# An antibody Fv against the FAD-binding domain of NADH-cytochrome b5 reductase 1

The target is the FAD-binding FR-type domain of NADH-cytochrome b5 reductase 1 from Lodderomyces elongisporus.

Target sequence: DKFQKFPLISKTQVSHNSAIYRFGLPNPTDTLNLPIGQHISIGTIIDGKEVVRSYTPISLGDQQGHFDLLIKTYENGNISRHVAEKQVGDFVEIRGPKGFFTYT

Starting Fv, numbered sequentially along each chain: VH: QVQLEQSGAEVKKPGSSVKVSCKASGPFFMYYAISWVRQAPGQGLEWMGRIIPYQDKANYAQKFQGRVTFTADKSTATSYMELRSLKSEDTAVYYCARGLNLKTNASIGVWGLGTTVTVSS VL: DIVMTQSPLSLPVIPGEPASISCRSSQSLGPLSPLELLDWYLQKPGQSPQLLIYLASNRFSGVPDRFSGSGSGTDFTLTISRVEAEDVGVYYCLQRHEDPPFTFGGGTKLEIK

Computed backbone of the complex, before any changes:
């Protein structure tokens, strides 16, 4: 339920405005623990206000060590532009539903 | 917060090899660059190279190319430096050090305490 | 390889007085963009090196404000406005240009007179 930071570890362009963003988990055997049909949220602060948008990962639920999001970048989309501006090695704030992966 | 724990001191004969370990605490081990730096007695710091575990990619200073191998074990969060064909001039303290962030050329900000390797006949 | 030349090799200082350490690279360490890929380290007697200044001029967390870094291109300076006894040790610059290898300067030993 709380935002956690996950590093962007790769970005694969799939169309002019869409890419697959791969995020690392803290340990190579970690899994995301996201139930089928559930989504995660990416958040940031824009002009002093929290902005949040939900995404469903495209990676398999038992994928170890990372998870993947397919994101289409919209000119007016605050979160999609925020993520598109990230470089490999940058951290992104992400949260999930109850029971979602957490680390300390 | 993150700590780098290095293996203990070693005494080696010329012509042999040494393998120094560096265990990192904390999450995301495989995404940080780990550098190896040595310091001979009374001398300055000498960058040996670095490894980026998730890429299985290492870069070596030309002086050590062909003699040193860096490896990493992602499951134990441990990196290794193996230096072969040891000579007396390889006597030094060997440090591992971690980048402050995940950039490949991040500033080196977290240092181990060093491992003394003595090469004597 | 980029050669880093430090001066002076030895720097005796009276406590309370300023100190200045120079580091010169054999080629430019940054593009016209805002990043100068030059860091400064202090190795106190018997200790591992510790980061003082990164990107030529940014103080690392916990570093006293009497330490400052300046310079660009090929010429860089570490300045200590008022030297204290705890500042004794060897200072190293490190270039970390995008293309390895990274290289240290030869070191400057700061001593109390």
């Amino acid at each position: 339920d709380k935002f956690q930071k996950f590093p962007l570890i790769s970005k694969t362009q799939v169309s002019h405005n869409s890419a697959i963003y791969r995020f690392g988990l803290p340990n190579p055997t970690d899994t995301l623990n996201l139930p089928i049909g559930q989504h995660i949220s990416i958040g940031t602060i824009i002009d002093g206000k929290e902005v949040v948008r939900s995404y469903t990962p495209i990676s398999l639920g038992d994928q170890q060590g990372h998870f993947d999001l397919l994101i289409k970048t919209y000119e007016n989309g605050n979160i999609s532009r925020h993520v598109a501006e990230k470089q490999v090695g940058d951290f992104v704030e992400i949260r999930g539903p109850k029971g979602f992966f957490t680390y300390t | 917060q993150v700590q780098l724990e290095q293996s203990g001191a070693e005494v080696k004969k010329p012509g042999s090899s040494v393998k120094v370990s560096c265990k990192a605490s904390g999450p995301f081990f495989m995404y940080y660059a780990i550098s190896w730096v040595r310091q001979a007695p009374g001398q300055g710091l000498e960058w040996m190279g670095r490894i980026i575990p998730y890429q299985d990619k290492a870069n070596y200073a030309q002086k050590f190319q062909g003699r040193v191998t860096f490896t990493a074990d992602k499951s134990t969060a441990t990196s290794y430096m193996e230096l072969r064909s040891l000579k007396s001039e390889d006597t030094a303290v060997y440090y591992c050090a971690r980048g402050l962030n995940l950039k490949t050329n991040a500033s080196i900000g977290v240092w181990g305490l060093g491992t003394t390797v003595t090469v004597s006949s | 390889d980029i050669v880093m030349t430090q001066s002076p090799l030895s720097l005796p200082v009276i406590p309370g007085e300023p100190a200045s350490i120079s580091c010169r690279s054999s080629q430019s360490l940054g593009p016209l963009s805002p990043l100068e890929l030059l860091d400064w380290y202090l190795q106190k007697p018997g200790q591992s090196p510790q980061l003082l200044i990164y990107l030529a001029s940014n103080r690392f967390s916990g570093v006293p404000d009497r330490f400052s870094g300046s310079g660009s291109g090929t010429d860089f300076t570490l300045t200590i406005s008022r030297v204290e006894a705890e500042d004794v040790g060897v200072y190293y610059c490190l270039q970390r240009h995008e293309d390895p290898p990274f290289t240290f300067g030869g070191g400057t030993k700061l001593e109390i007179k």

All structures and binding outcomes here are computed predictions, not assay results.

## The CDR-H1 aromatics

The first variant changes heavy F to I at position 28, F to Y at 29 and K to S at 103. Predicted affinity falls far below that of the starting baseline. Heavy F28 had lain against target P7, L25, P26, F91 and Y103, while heavy K103 formed a salt bridge with target D90. Losing that ring or that charge could matter, but the variant has no reliable pose to tell us which.

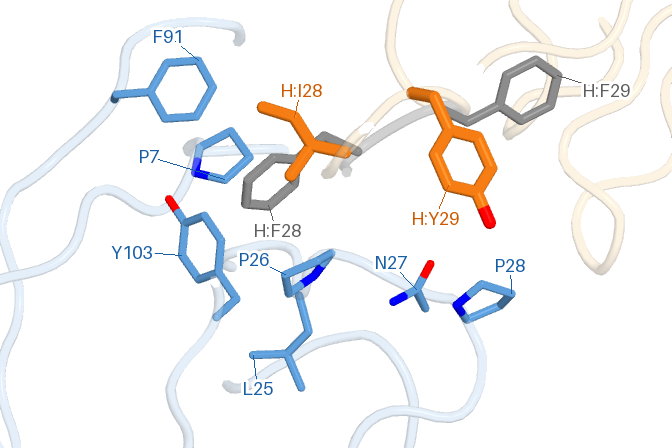
Heavy F28I and F29Y laid onto the earlier pose near target P7, P26 and F91, with old side chains gray, new ones orange and target residues blue. The close-ups each come from a single predicted structure, whose polar contacts are dashed; some don't hold up in repeat predictions, and the text doesn't count them.

With heavy F to Y at position 28 alone, the binder is predicted to hold the target about as before. Tyrosine keeps the backbone hydrogen bond to target P26 and most of the packing, though not against Y103. The ring seems to do the work, and the baseline keeps phenylalanine.

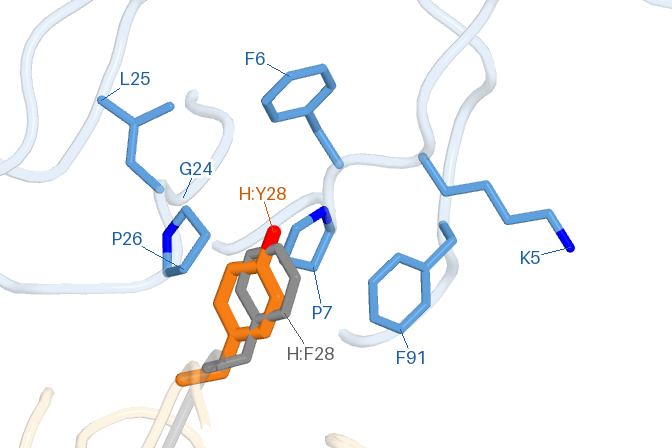
Heavy F28Y with target P7, L25, P26 and F91.

A variant combining heavy Y to H at position 31, heavy T to L at 104 and light L to D at 35 performs far worse than the baseline in prediction. No dependable pose emerges. Of the three, only heavy Y31 had steady contacts, covering target I9 and G24 and hydrogen-bonding to the G65 backbone. A smaller, more polar histidine may suit that surface poorly.

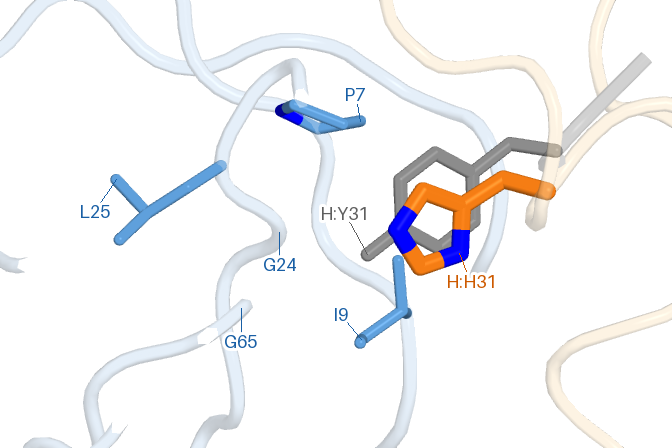
Heavy Y31H near target I9, G24 and G65.

Next come heavy Y to F at position 31, heavy Q to D at 55 and light F to L at 102. Predicted affinity improves, and all three enter the baseline. Heavy F31 still covers target I9 and G24, so the lost hydrogen bond to G65 looks dispensable. Heavy M30 now reaches target G65, and heavy framework K74 meets target P28. The other two mutated positions make no stable contact, and the credit cannot be divided.

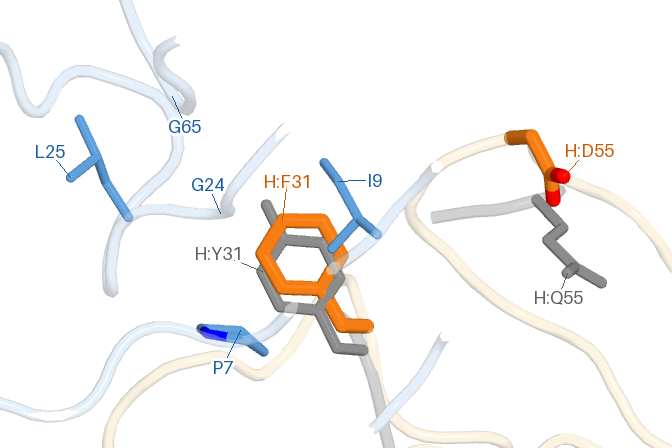
Heavy Y31F and Q55D, with target I9, G24 and G65.

## The light chain and CDR-H2

Once light P becomes G at position 34, the modelled binder holds the target much as before. Neither residue engages the target consistently, and the baseline keeps proline.

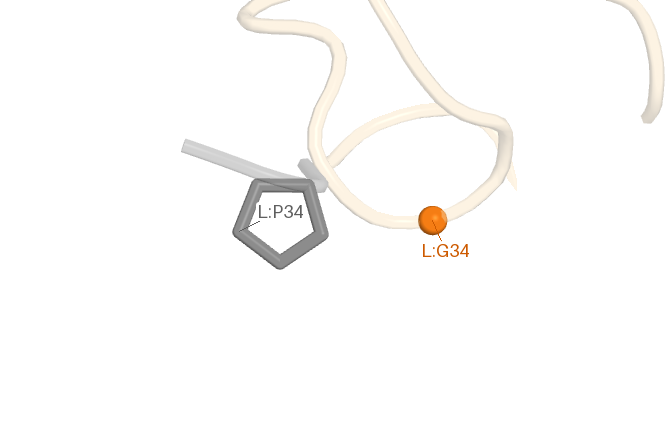
Light P34G, with the old binder laid onto the new pose and no target residue close enough to draw.

The variant with heavy Y to L at position 54 is predicted to perform worse than the baseline and is dropped. The tyrosine had rested on target I9, which leucine fails to hold, and the salt bridge from heavy K103 to target D90 also disappears. Hydrophobicity alone seems insufficient here; the ring's reach may help seat the neighboring loops.

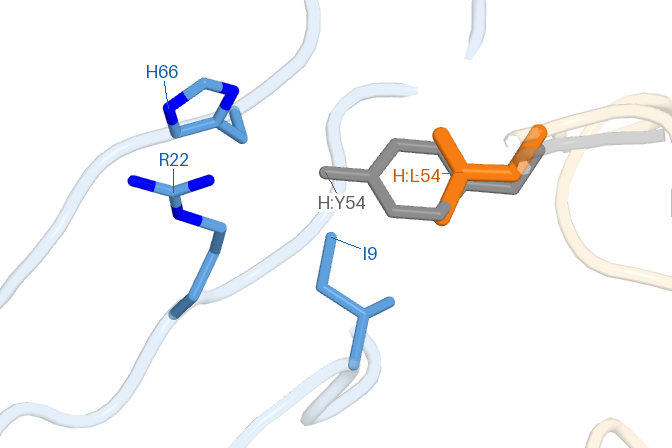
Heavy Y54L with target I9, R22 and H66.

For light R to A at position 96, computed affinity rises, making this the new baseline. This CDR-L3 position has no lasting target contact either way, so the contacts do not explain the gain.

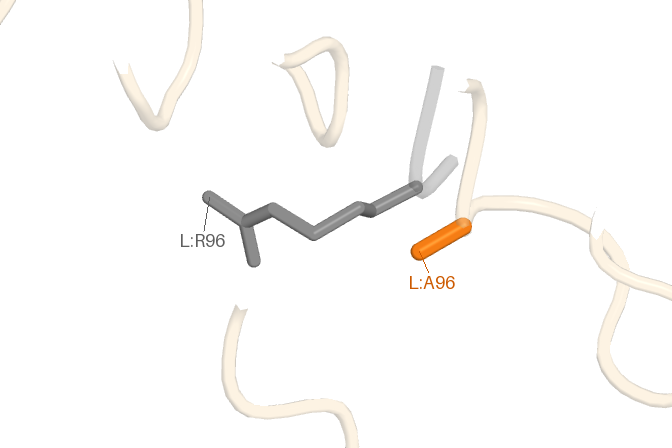
Light R96A, with no target residue close enough to draw.

## The surface around target I9 and G24

With heavy F to Y at position 29 and F to G at 31, the binder is expected to bind far more loosely, and its pose becomes uncertain. Heavy F29 only grazed target P26, whereas F31 covered I9 and G24. Glycine leaves nothing to cover them with, making it the likelier culprit.

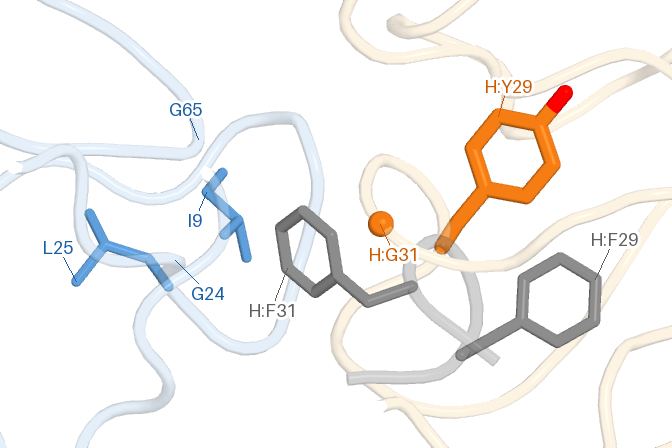
Heavy F31G and F29Y, with target I9, G24 and G65.

Heavy F to Y at position 31, together with light P to G at 34 and P to S at 101, performs worse than the baseline in prediction. Tyrosine keeps the packing and restores the hydrogen bond to target G65, while the light positions remain out of contact. An added hydrogen bond need not pay, perhaps because both partners must shed water, but the mutations are not separated here.

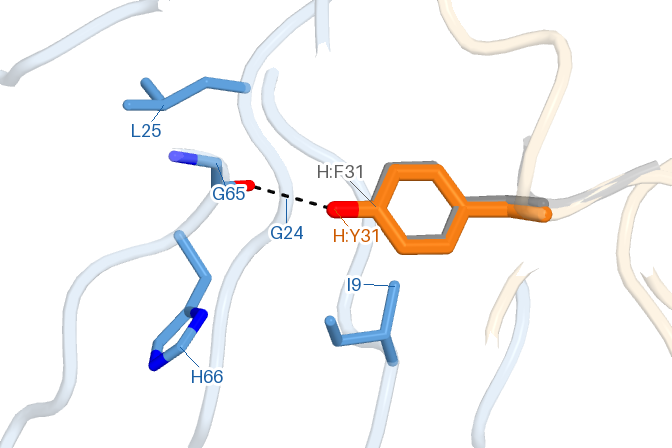
Heavy F31Y with target I9, G24 and G65.

Another variant pairs heavy P to L at position 53 with light P to S at 101. Predicted affinity improves, and both join the baseline. Neither position contacts the target steadily, yet heavy F29 now leans on target P28, heavy Y54 hydrogen-bonds to target H66, and heavy K103 adds packing against target D90. Removing the proline beside Y54 may let CDR-H2 settle, although the light mutation could contribute too.

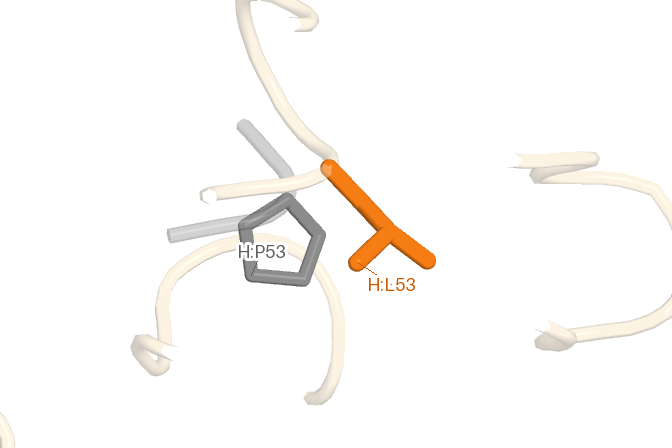
Heavy P53L, with no target residue close enough to draw.

## Across the heavy-chain loops

Once heavy F becomes D at position 28 and Y becomes N at 54, predicted binding is far looser, with no trustworthy pose. Aspartate brings a charge to the nonpolar patch around target P7, L25 and F91. Asparagine is probably too short to replace Y54, which in this baseline covers target I9 and hydrogen-bonds to R22 and H66.

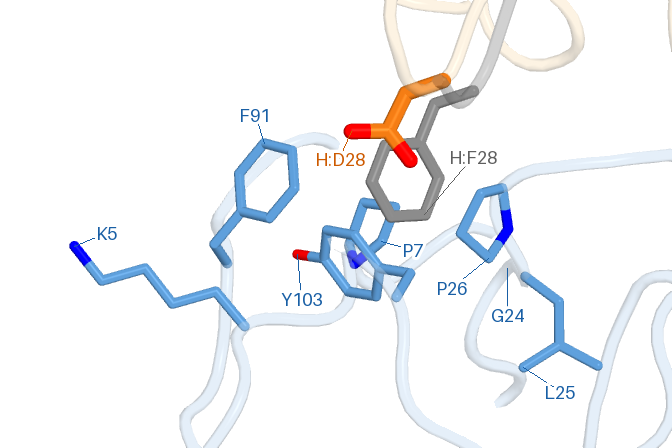
Heavy F28D laid onto the earlier pose, near target P7, L25, P26 and F91.

The variant with heavy F to Y at position 31 and L to Q at 100 is predicted to do far worse than the baseline. Tyrosine again hydrogen-bonds to target G65, but heavy M30 trades its G65 contact for target N27, and heavy Y54 loses its bond to H66. The hydroxyl may displace its neighbors. Alternatively, glutamine at 100, which has no steady target contact, may unsettle CDR-H3.

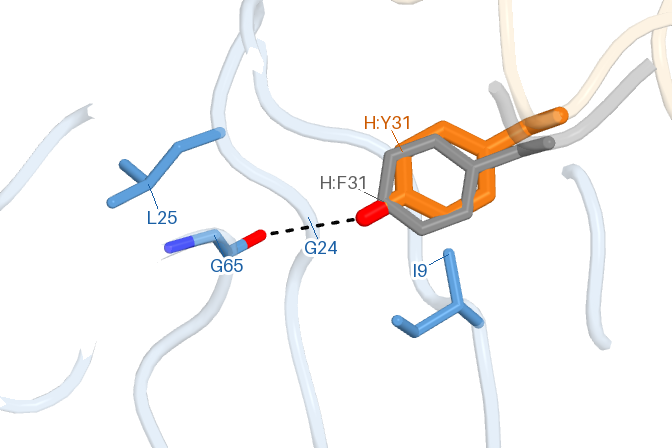
Heavy F31Y beside target I9, G24 and G65.

For heavy F to Y at position 29, F to H at 31 and Y to M at 54, computed affinity drops steeply and the binder cannot be placed reliably. The original rings met target P28, I9 and G24. Histidine probably covers I9 less well, and methionine cannot reproduce the tyrosine's hydrogen bonds.

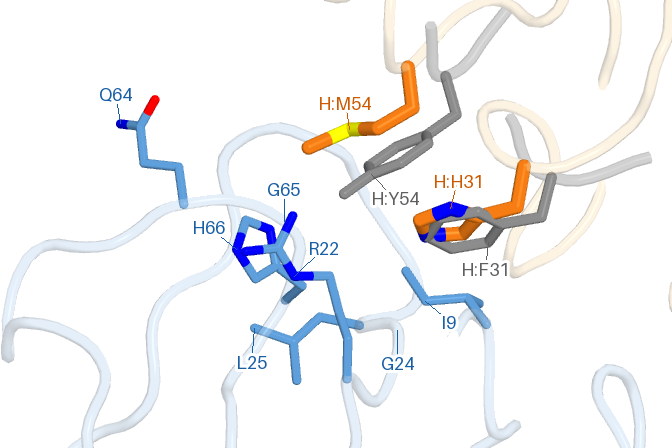
Heavy F31H and Y54M, with target I9, R22, G24 and H66.

With heavy P to S at position 27, F to L at 31 and Y to D at 54, the binder is expected to grip far more weakly, again without a dependable pose. The proline on target P26 goes, along with both rings on I9. Aspartate might seem a partner for target R22, but any such attraction evidently fails to compensate.

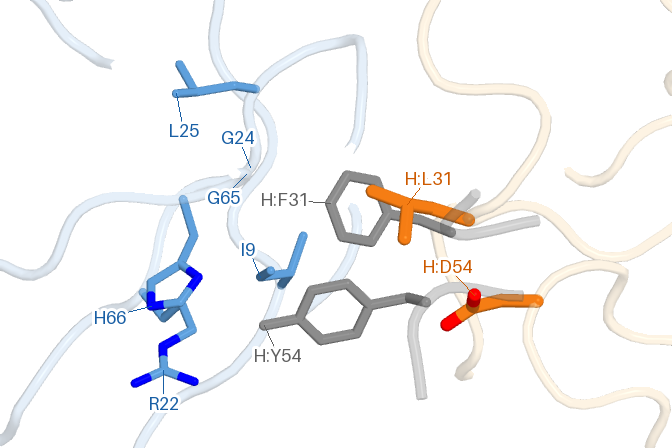
Heavy F31L and Y54D, with target I9, R22, G24 and H66.

Heavy F to L at position 28, Y to G at 54 and L to Y at 102 together perform far worse than the baseline in prediction, and the pose is unresolved. Two contacting rings vanish, while tyrosine may crowd the spot where heavy L102 fitted against target P7, G89 and F91. Any of these could be responsible.

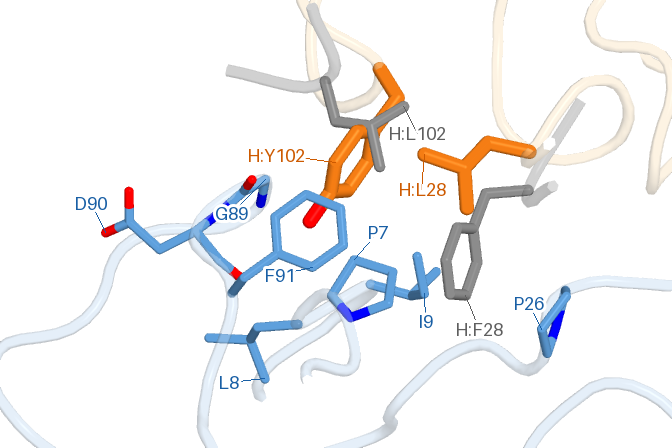
Heavy F28L and L102Y laid onto the earlier pose, near target P7, P26, G89 and F91.

## CDR-L3

For light H to Y at position 97 and P to L at 100, predicted affinity is about the same. Neither position holds a target contact before or after, and the baseline stays.

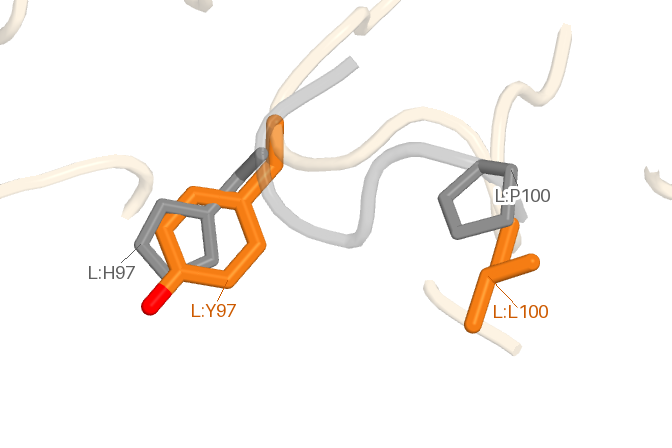
Light H97Y and P100L, with no target residue close enough to draw.

## The complex and what the target asks for

The best design carries heavy Y to F at position 31, P to L at 53 and Q to D at 55, with light R to A at 96, P to S at 101 and F to L at 102. It is predicted to bind far better than the start, through a confidently modelled interface.

Final sequence: VH: QVQLEQSGAEVKKPGSSVKVSCKASGPFFMFYAISWVRQAPGQGLEWMGRIILYDDKANYAQKFQGRVTFTADKSTATSYMELRSLKSEDTAVYYCARGLNLKTNASIGVWGLGTTVTVSS VL: DIVMTQSPLSLPVIPGEPASISCRSSQSLGPLSPLELLDWYLQKPGQSPQLLIYLASNRFSGVPDRFSGSGSGTDFTLTISRVEAEDVGVYYCLQAHEDPSLTFGGGTKLEIK

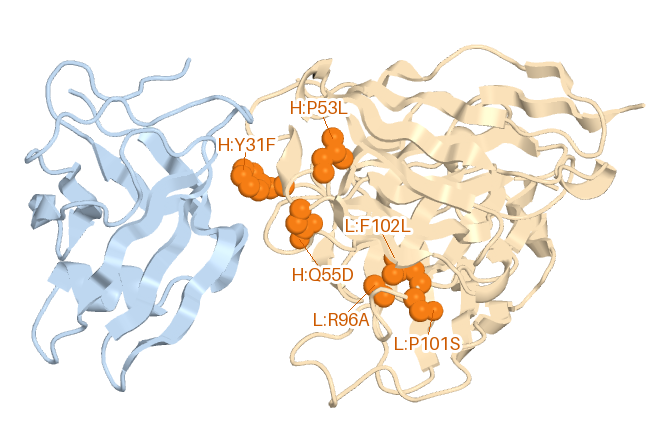
The whole final complex, with the target pale blue, the binder pale orange and side chains that differ from the start as orange spheres.

The predictions favor a heavy-chain interface built on three rings. Position 28 takes phenylalanine or tyrosine against the target's P7, L25, P26 and F91 patch. Position 31 does best with phenylalanine over target I9 and G24, though it was never changed alone. Position 54 favors tyrosine, which combines packing on I9 with hydrogen bonds to R22 and H66.

Around these, the favored design keeps heavy P27, F29, M30 and K74 along the target's P26 to P28 loop, compact nonpolar heavy L102 against P7 and F91, and positively charged heavy K103 at D90. None of these was tested singly.

The predictions argue against aliphatic, small or charged replacements for the three rings, and against restoring the G65 hydrogen bond for its own sake. They also favor exploring beyond the contacts, since five of the six retained mutations make no steady contact with the target.